# Designing a minibinder against an actinomycete methyltransferase

The surface this binder covers is largely hydrophobic: an exposed strand, the loops around it and the flank of a helix. It belongs to a SAM-dependent methyltransferase from Actinomycetes, possibly a single domain of that enzyme. All structures and binding effects here are computed and would need confirming by experiment.

Target sequence: MDFDRPVALIMHAVLDFLPDHTNPYGIVSRLLEPLAPGSYLSLTHCTSDFAPEAWGAVIDTYERRGIQAQARTKTEVLRFFRGLELVDPGLVVAHRWRPEPASGPSLVTDTQVSMYAGLARRSAGRERAGMGA

Starting binder, 90 residues: SLEEKLKKIIEEYAKKIIDAYEKNDYEELKKLLKELSKKLEDNDFLMPASAAAASGGGNMIIIFVVQSKDGKIFLVIIDSDGNVTIMQVN

In silico complex, binder last:
Amino acid sequence: MDFDRPVALIMHAVLDFLPDHTNPYGIVSRLLEPLAPGSYLSLTHCTSDFAPEAWGAVIDTYERRGIQAQARTKTEVLRFFRGLELVDPGLVVAHRWRPEPASGPSLVTDTQVSMYAGLARRSAGRERAGMGA
Amino acid sequence: SLEEKLKKIIEEYAKKIIDAYEKNDYEELKKLLKELSKKLEDNDFLMPASAAAASGGGNMIIIFVVQSKDGKIFLVIIDSDGNVTIMQVN
């Protein structure tokens, strides 16, 4: 069965188009539930943290085209990883996530990228009942 | 139903999309997604972003969002066998 092996669930620029009223946190939880321990969640998400007025205008433009979209803060994006183990460097602006050492100087700023990226692992799933021993 | 109509459209592309992802044929993938996006638009659907993919040693799951003109939102899931699952989320 395919569910017996670890899987990388990749959701890049997906959750941006699932507004809060669709319960995207519940959707991610439901997608992860049948996956084997050691599976990963990898995602990117647009954010308004660096340029909130500009991103408000971007979202308005989507809505005028009939597309529901939602930018999220770092804290809101971190919630998708609740109960998972974030992989170093954690949730960071996408160009900062393990850049190539030989990539040379970058002129790209956090504001210009305005997108978080993160990778998290689903642990073996045993509760902490043995931690005190 | 709208969900059934969407599923039929996606099923025309599902195996080709999976094959393109597995081969890392990014040019074919771009072509397929552009064709799919146009087919969806012709049927009053919108695919606002490129599809995302999952990979785990041949156990691939592809997920993307499709929205209808009347505001319905669907999560589209394609497994490694090309089976299509549609979830209306609103």

Initially, the binder's first strand lays Ile63 against target Leu9, Met11 and Leu31, and Val65 against target Val14, Phe17 and Leu18. Binder Gln67, Gly71 and Ile73 gather around target Gln68, while binder Leu46 and Pro48 cover target Ile67. Each design mutates the running best, beginning with this sequence.

## Design 1: L33N

L33N raises predicted binding over the starting binder. The position lies in the binder's second helix, and neither leucine nor the polar asparagine makes steady contact with the target, so the contacts do not explain the gain. Asn33 is carried forward.

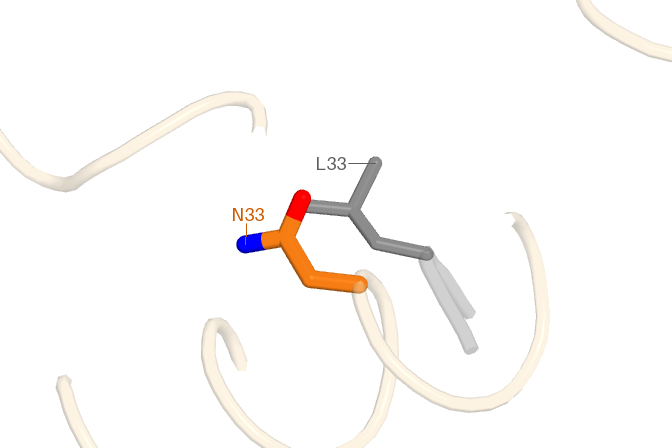
L33N, with the old side chain in gray and the new one in orange; target residues, blue in the close-ups, are too distant to appear. Here and below, any dashes link polar atoms that lie close in one sampled model; the text follows the consensus of the predictions, so the two can differ.

## Design 2: F64M/G71S/I77L/N83D

F64M/G71S/I77L/N83D ties with the running best in predicted binding. On the binder's second strand, Ser71 gives up glycine's backbone hydrogen bond to target Gln68, and Ile73 loses target Pro19. Fresh packing of the first strand on target Val7 and Ile10 may compensate. The other mutated positions touch the target lightly or not at all. Nothing is kept.

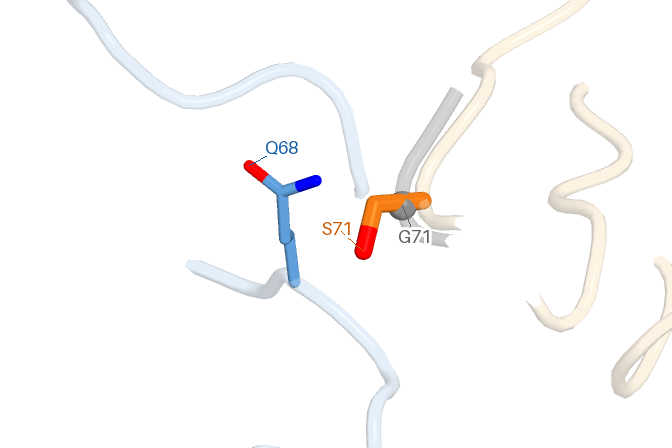
G71S beside target Gln68.

## Design 3: L46E/I62A/I73M/D79K

The L46E/I62A/I73M/D79K variant is predicted to bind far less strongly than the running best. Binder Glu46 and Met73 retain their predecessors' partners, but Ala62 no longer grazes target Ile10 and Lys79 leaves target Met1. Target Gln68 also loses its packing with binder Gln67 and its hydrogen bond to binder Gly71. With losses so scattered, no single mutation can be blamed.

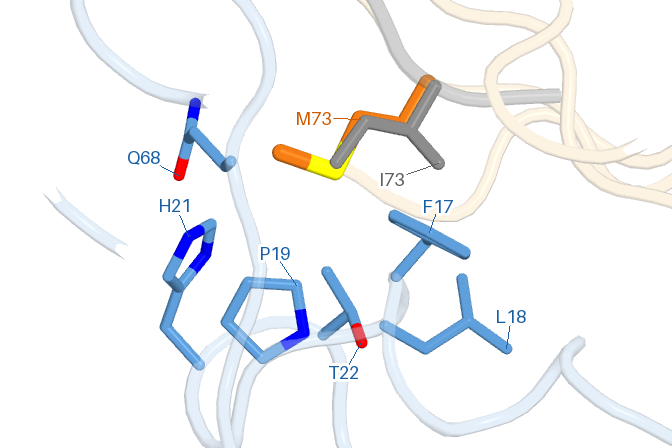
I73M among target Phe17, Leu18, Pro19, His21, Thr22 and Gln68.

## Design 4: Y26K/E27D/F64I/I73L

With Y26K/E27D/F64I/I73L, predicted binding goes down. Binder positions 26 and 27 lie off the interface, and 64 still only brushes target Val14. Leu73, however, merely skims target Pro19 and Gln68, where isoleucine packed. Binder Gln67 trades its hydrogen bond to the target's Phe17 backbone for one to Gly66 and loses its packing. Isoleucine's branching may suit this corner better.

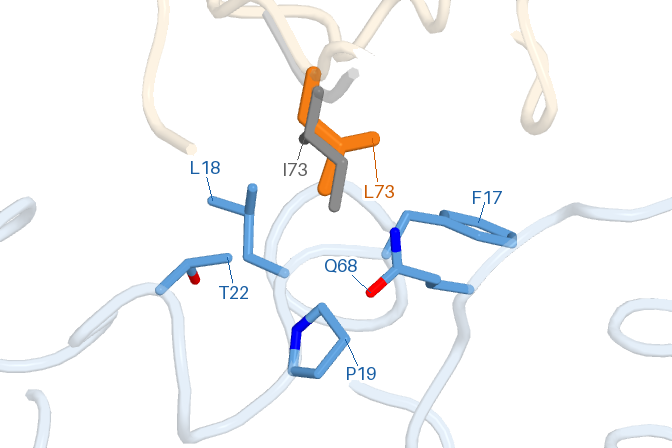
I73L near target Phe17, Leu18, Pro19, Thr22 and Gln68.

## Design 5: N59E/M60F

N59E/M60F comes out level with the running best in predicted binding and is not kept. Binder Glu59 packs on target Val7 and hydrogen-bonds to target Ala8 just as asparagine did. That bond joins backbone to backbone, so it need not depend on the side chain. Binder Phe60 only grazes those residues.

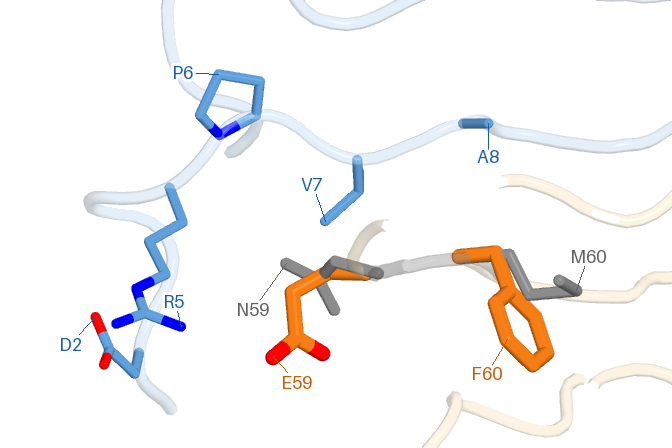
N59E/M60F alongside target Arg5, Pro6, Val7 and Ala8.

## Design 6: A49S/V65P

The A49S/V65P variant is expected to bind about as strongly as the running best. The binder's loop residue Ser49 adds a hydrogen bond to the backbone of target Ala13. Binder Pro65 keeps target Val14 and Phe17 but releases Leu18, which binder Leu75 picks up. These changes may cancel, and neither mutation is adopted here.

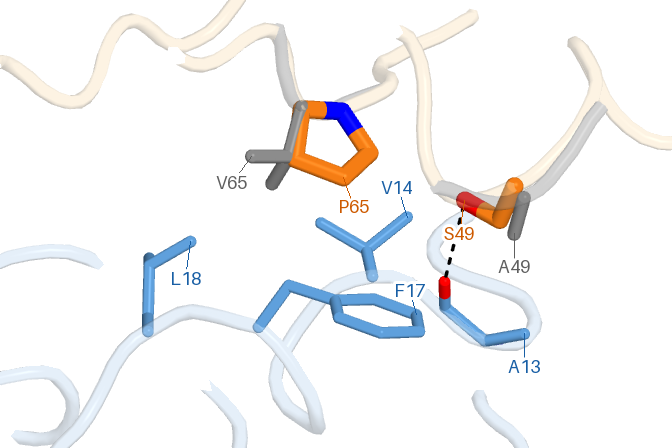
V65P and A49S around target Ala13, Val14, Phe17 and Leu18.

## Design 7: Q67M

Q67M leaves predicted binding flat, so glutamine stays. Methionine cannot reproduce its hydrogen bonds to the backbone of target Phe17 and Gln68, but it packs on both residues and on target Ile67. Nonpolar contact can apparently stand in for the polar bonds here.

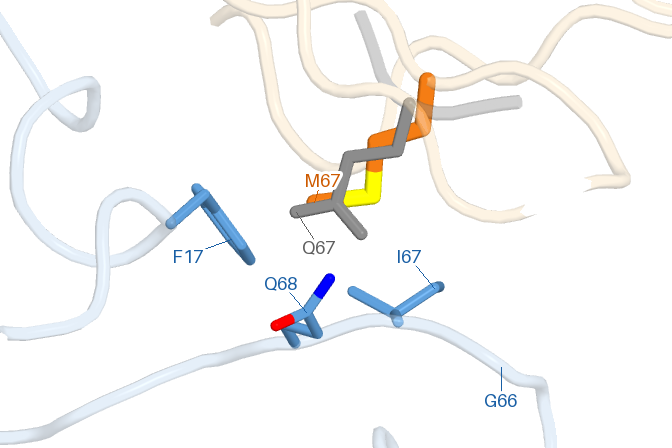
Q67M against target Phe17, Gly66, Ile67 and Gln68.

## Design 8: A49S/M60F/V65A/D79Y

A49S/M60F/V65A/D79Y has the advantage over the running best in predicted binding. On the binder's second strand, Tyr79 packs on target Phe3 as well as Met1, a hydrophobic pair that plausibly suits a ring better than a carboxylate. Binder Ala65 withdraws to light contact, while binder Ile73 and Leu75 close on target Leu18.

Binder Ser49 packs on target Phe17 without its earlier hydrogen bond, and binder Phe60 touches only lightly. Both appeared in ties, which points toward positions 65 and 79 without isolating either. The whole set is carried forward.

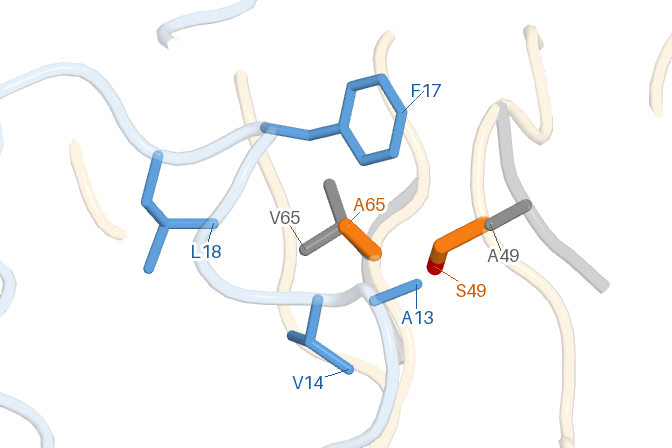
V65A and A49S near target Ala13, Val14, Phe17 and Leu18.

## Design 9: Y21I/I63V

The Y21I/I63V variant is predicted to bind more strongly, and it becomes the running best. Binder Val63 keeps the backbone hydrogen bond to target Ile10 and the packing on Met11, but lets go of Leu9 and Leu31. Helical Ile21 drops tyrosine's faint touch on target Ile10. Meanwhile binder Ile62 packs on that residue, and binder Met87 on target Arg30. Trimming the side chains may let the binder settle, though either mutation could be responsible.

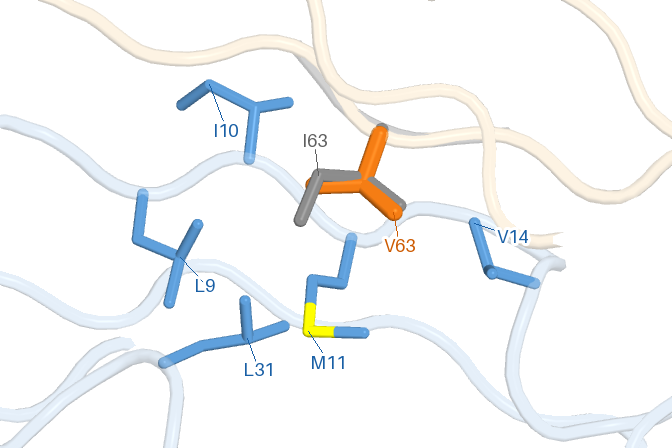
I63V facing target Leu9, Ile10, Met11, Val14 and Leu31.

## Design 10: I62V/F64N

Predicted binding holds steady with I62V/F64N, and the running best stands. The shorter Val62 loosens the binder's packing on target Ile10, and Asn64 brushes target Val14 as phenylalanine did. Trading a ring for a small amide with so little effect suggests that position 64 contributes little.

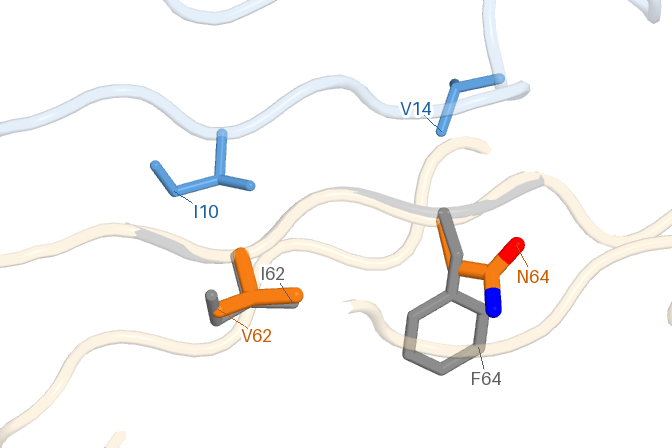
I62V/F64N next to target Ile10 and Val14.

## Design 11: P48E/A65L/Q67K/V89A

For P48E/A65L/Q67K/V89A, the predicted advantage goes to the running best. Binder Leu65 restores packing on target Val14, Phe17 and Leu18, but its surroundings suffer. Binder Glu48 leaves target Phe17, Lys67 exchanges glutamine's contacts for a hydrogen bond to the target's Gly66 backbone, and binder Gly71 and Ile73 lose target Gln68. Binder Ala89 hardly reaches target Thr22 and Ile27. Any of these losses could outweigh the added packing.

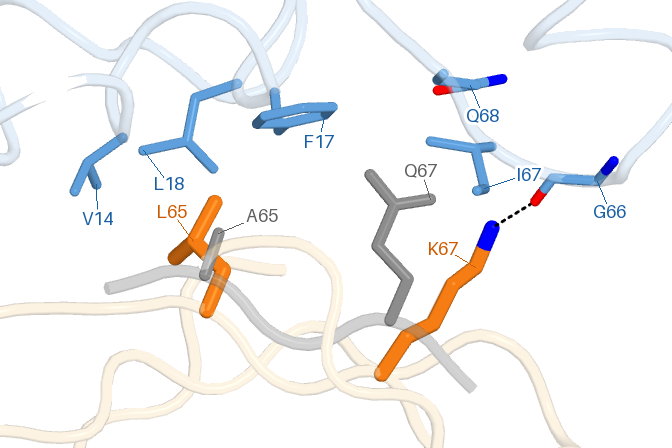
Q67K and A65L among target Val14, Phe17, Leu18, Gly66, Ile67 and Gln68.

## Design 12: A53L/N59Y

The A53L/N59Y variant should, by prediction, bind about as well as the running best, which stays. In the binder's loop, Leu53 only skims target Ile10 and His12, as alanine did. Tyr59 keeps asparagine's contacts and adds packing on target Arg5, while binder Gln67 loses its hydrogen bond to target Phe17.

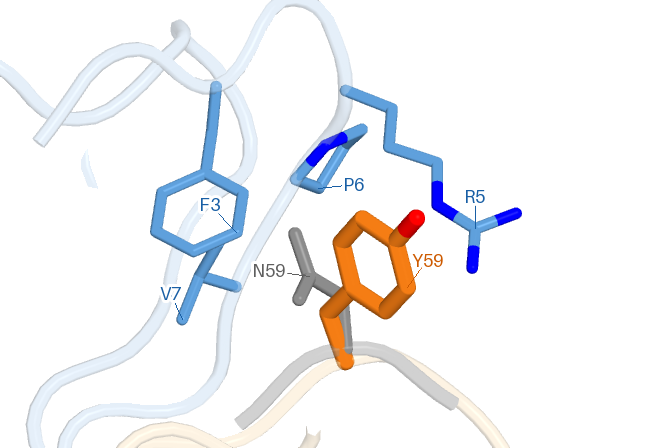
N59Y beside target Phe3, Arg5, Pro6 and Val7.

## Design 13: L46V/I73E

L46V/I73E lowers predicted binding. Binder Val46 still packs on target Ile67, but Glu73 retains only target Leu18, losing Pro19 and Gln68. Binder Gln67 and Gly71 also lose their respective hydrogen bonds to target Phe17 and Gln68. A carboxylate is a poor match for leucine and proline, making I73E the likelier cause.

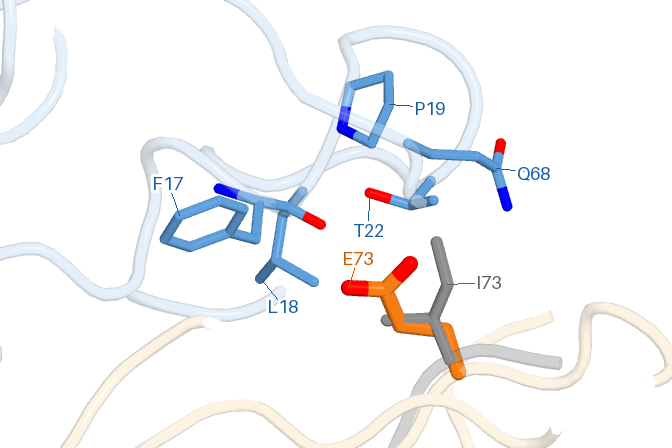
I73E near target Phe17, Leu18, Pro19, Thr22 and Gln68.

## Design 14: N59Y

N59Y alone ties with the running best in predicted binding. As in design 12, the ring reaches target Arg5 and binder Gln67 loses its bond to target Phe17. The extra contact brings no net benefit, so the binder keeps Asn59.

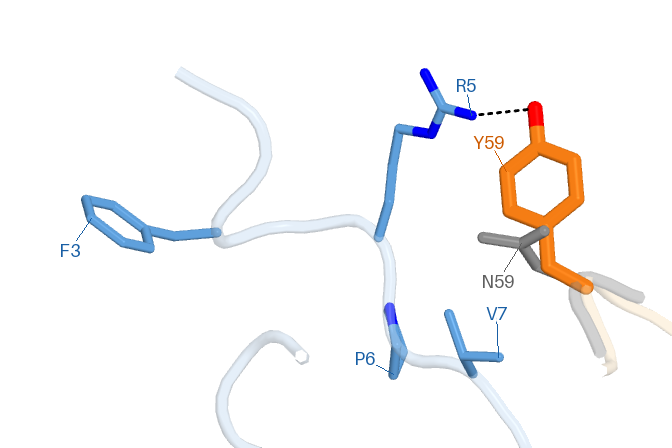
N59Y with target Phe3, Arg5, Pro6 and Val7.

## Design 15: L46F/A53S/G58D/I77W

The L46F/A53S/G58D/I77W variant is expected to bind less strongly. Binder Asp58 forms a salt bridge with target Arg5, Trp77 packs on target Leu31, and Phe46 stays on target Ile67. Against that, binder Ser53 leaves the interface, Asn59 shifts from target Val7 toward Arg5 and Pro6, and Met87 loses target Arg30. The new contacts may come at the cost of the existing fit.

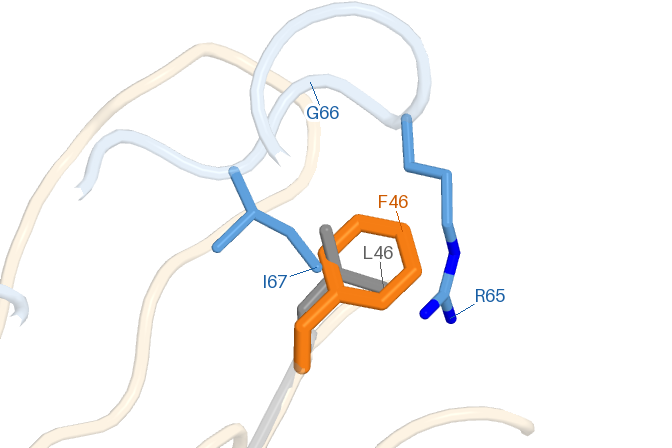
L46F by target Arg65, Gly66 and Ile67.

## Design 16: V63A/F64Y/L75I/Y79F

Predicted binding falls with V63A/F64Y/L75I/Y79F. Binder Ala63 keeps valine's contacts and adds target Val14, Ile75 stays on target Leu18, and Tyr64 remains marginal. Binder Phe79 loses target Phe3, and Asn59 loses target Val7. Alanine may underfill the space beside target Met11, but the contacts do not settle the cause.

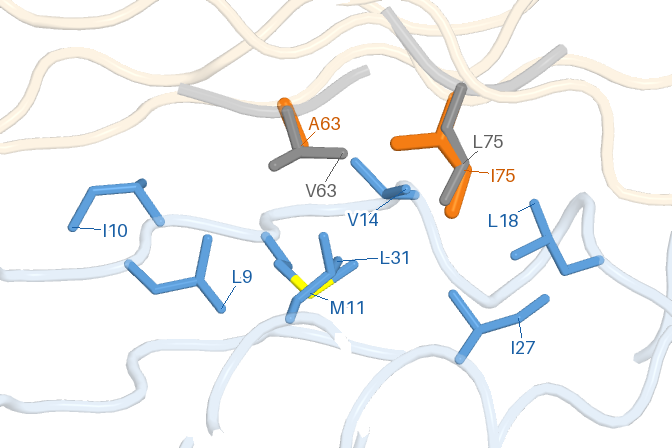
V63A and L75I facing target Leu9, Ile10, Met11, Val14, Leu18, Ile27 and Leu31.

## Design 17: L46I/A53I/F64R/Y79F

L46I/A53I/F64R/Y79F draws with the running best in predicted binding and is not adopted. Binder Ile46 preserves the packing on target Ile67, and Arg64 only grazes target Val14. Binder Phe79 loses steady contact, and target His12 and Arg30 lose packing partners, perhaps offset by binder Ile53 and Phe60 settling on target Ile10.

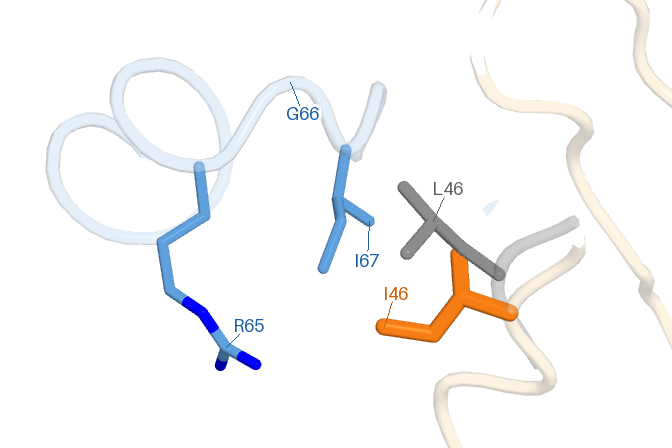
L46I near target Arg65, Gly66 and Ile67.

## Design 18: V63E/Y79F

The V63E/Y79F variant is predicted to bind more weakly. Binder Phe79 keeps both target Met1 and Phe3 this time. Glu63 still packs on target Met11 but loses the backbone hydrogen bond to Ile10, and binder Leu75 loses target Leu18. Since Y79F also featured in a tie, suspicion falls on placing a charge in this hydrophobic site.

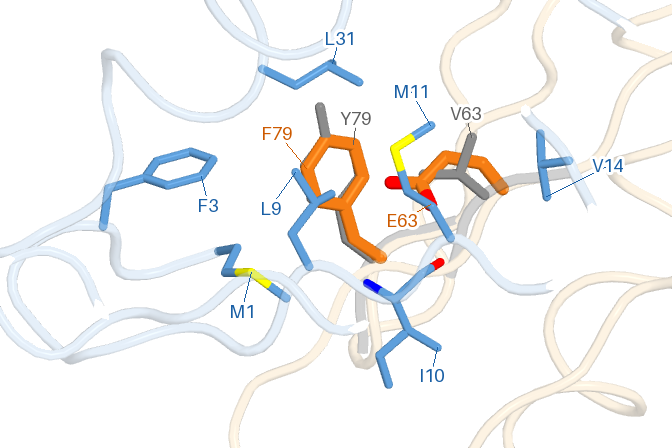
V63E/Y79F with target Met1, Phe3, Leu9, Ile10, Met11, Val14 and Leu31.

## What this target wants from a binder

The best overall is design 9, carrying Y21I/L33N/A49S/M60F/I63V/V65A/D79Y. Its predicted binding is far better than the starting binder's, and its interface is modelled with confidence.

Final binder: SLEEKLKKIIEEYAKKIIDAIEKNDYEELKKLNKELSKKLEDNDFLMPSSAAAASGGGNFIIVFAVQSKDGKIFLVIIYSDGNVTIMQVN

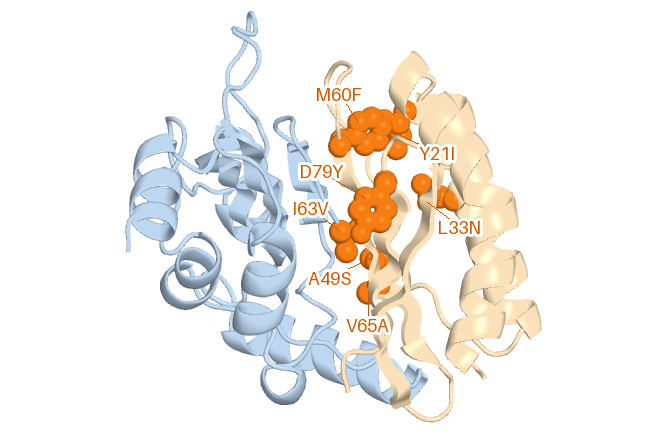
The final complex, with the target in pale blue, the binder in pale orange and side chains that differ from the start as orange spheres.

The predictions favor a binder strand paired with the target's, with binder residues 59, 61 and 63 making backbone hydrogen bonds to target Ala8 and Ile10. They favor modest nonpolar side chains along it: isoleucine at 61, valine at 63 and alanine at 65. Binder positions 59 and 64 accept varied chemistry.

Around target Phe17, Leu18, Pro19, Ile67 and Gln68, the favored binder has leucine or isoleucine at 46, Pro48, glutamine or methionine at 67, Ile73 and Leu75. Every design replacing Ile73 fares worse, though each carries other mutations. At the margins, binder Tyr79 covers target Met1 and Phe3, Met87 rests on target Arg30, and Val89 on target Thr22 and Ile27.

The predictions argue against glutamate at binder positions 46, 48, 63 and 73, and against disrupting several contacts around target Gln68 together. These preferences come mostly from combined mutations and remain inferences, but in them added bulk or a new salt bridge does not make up for a disturbed fit.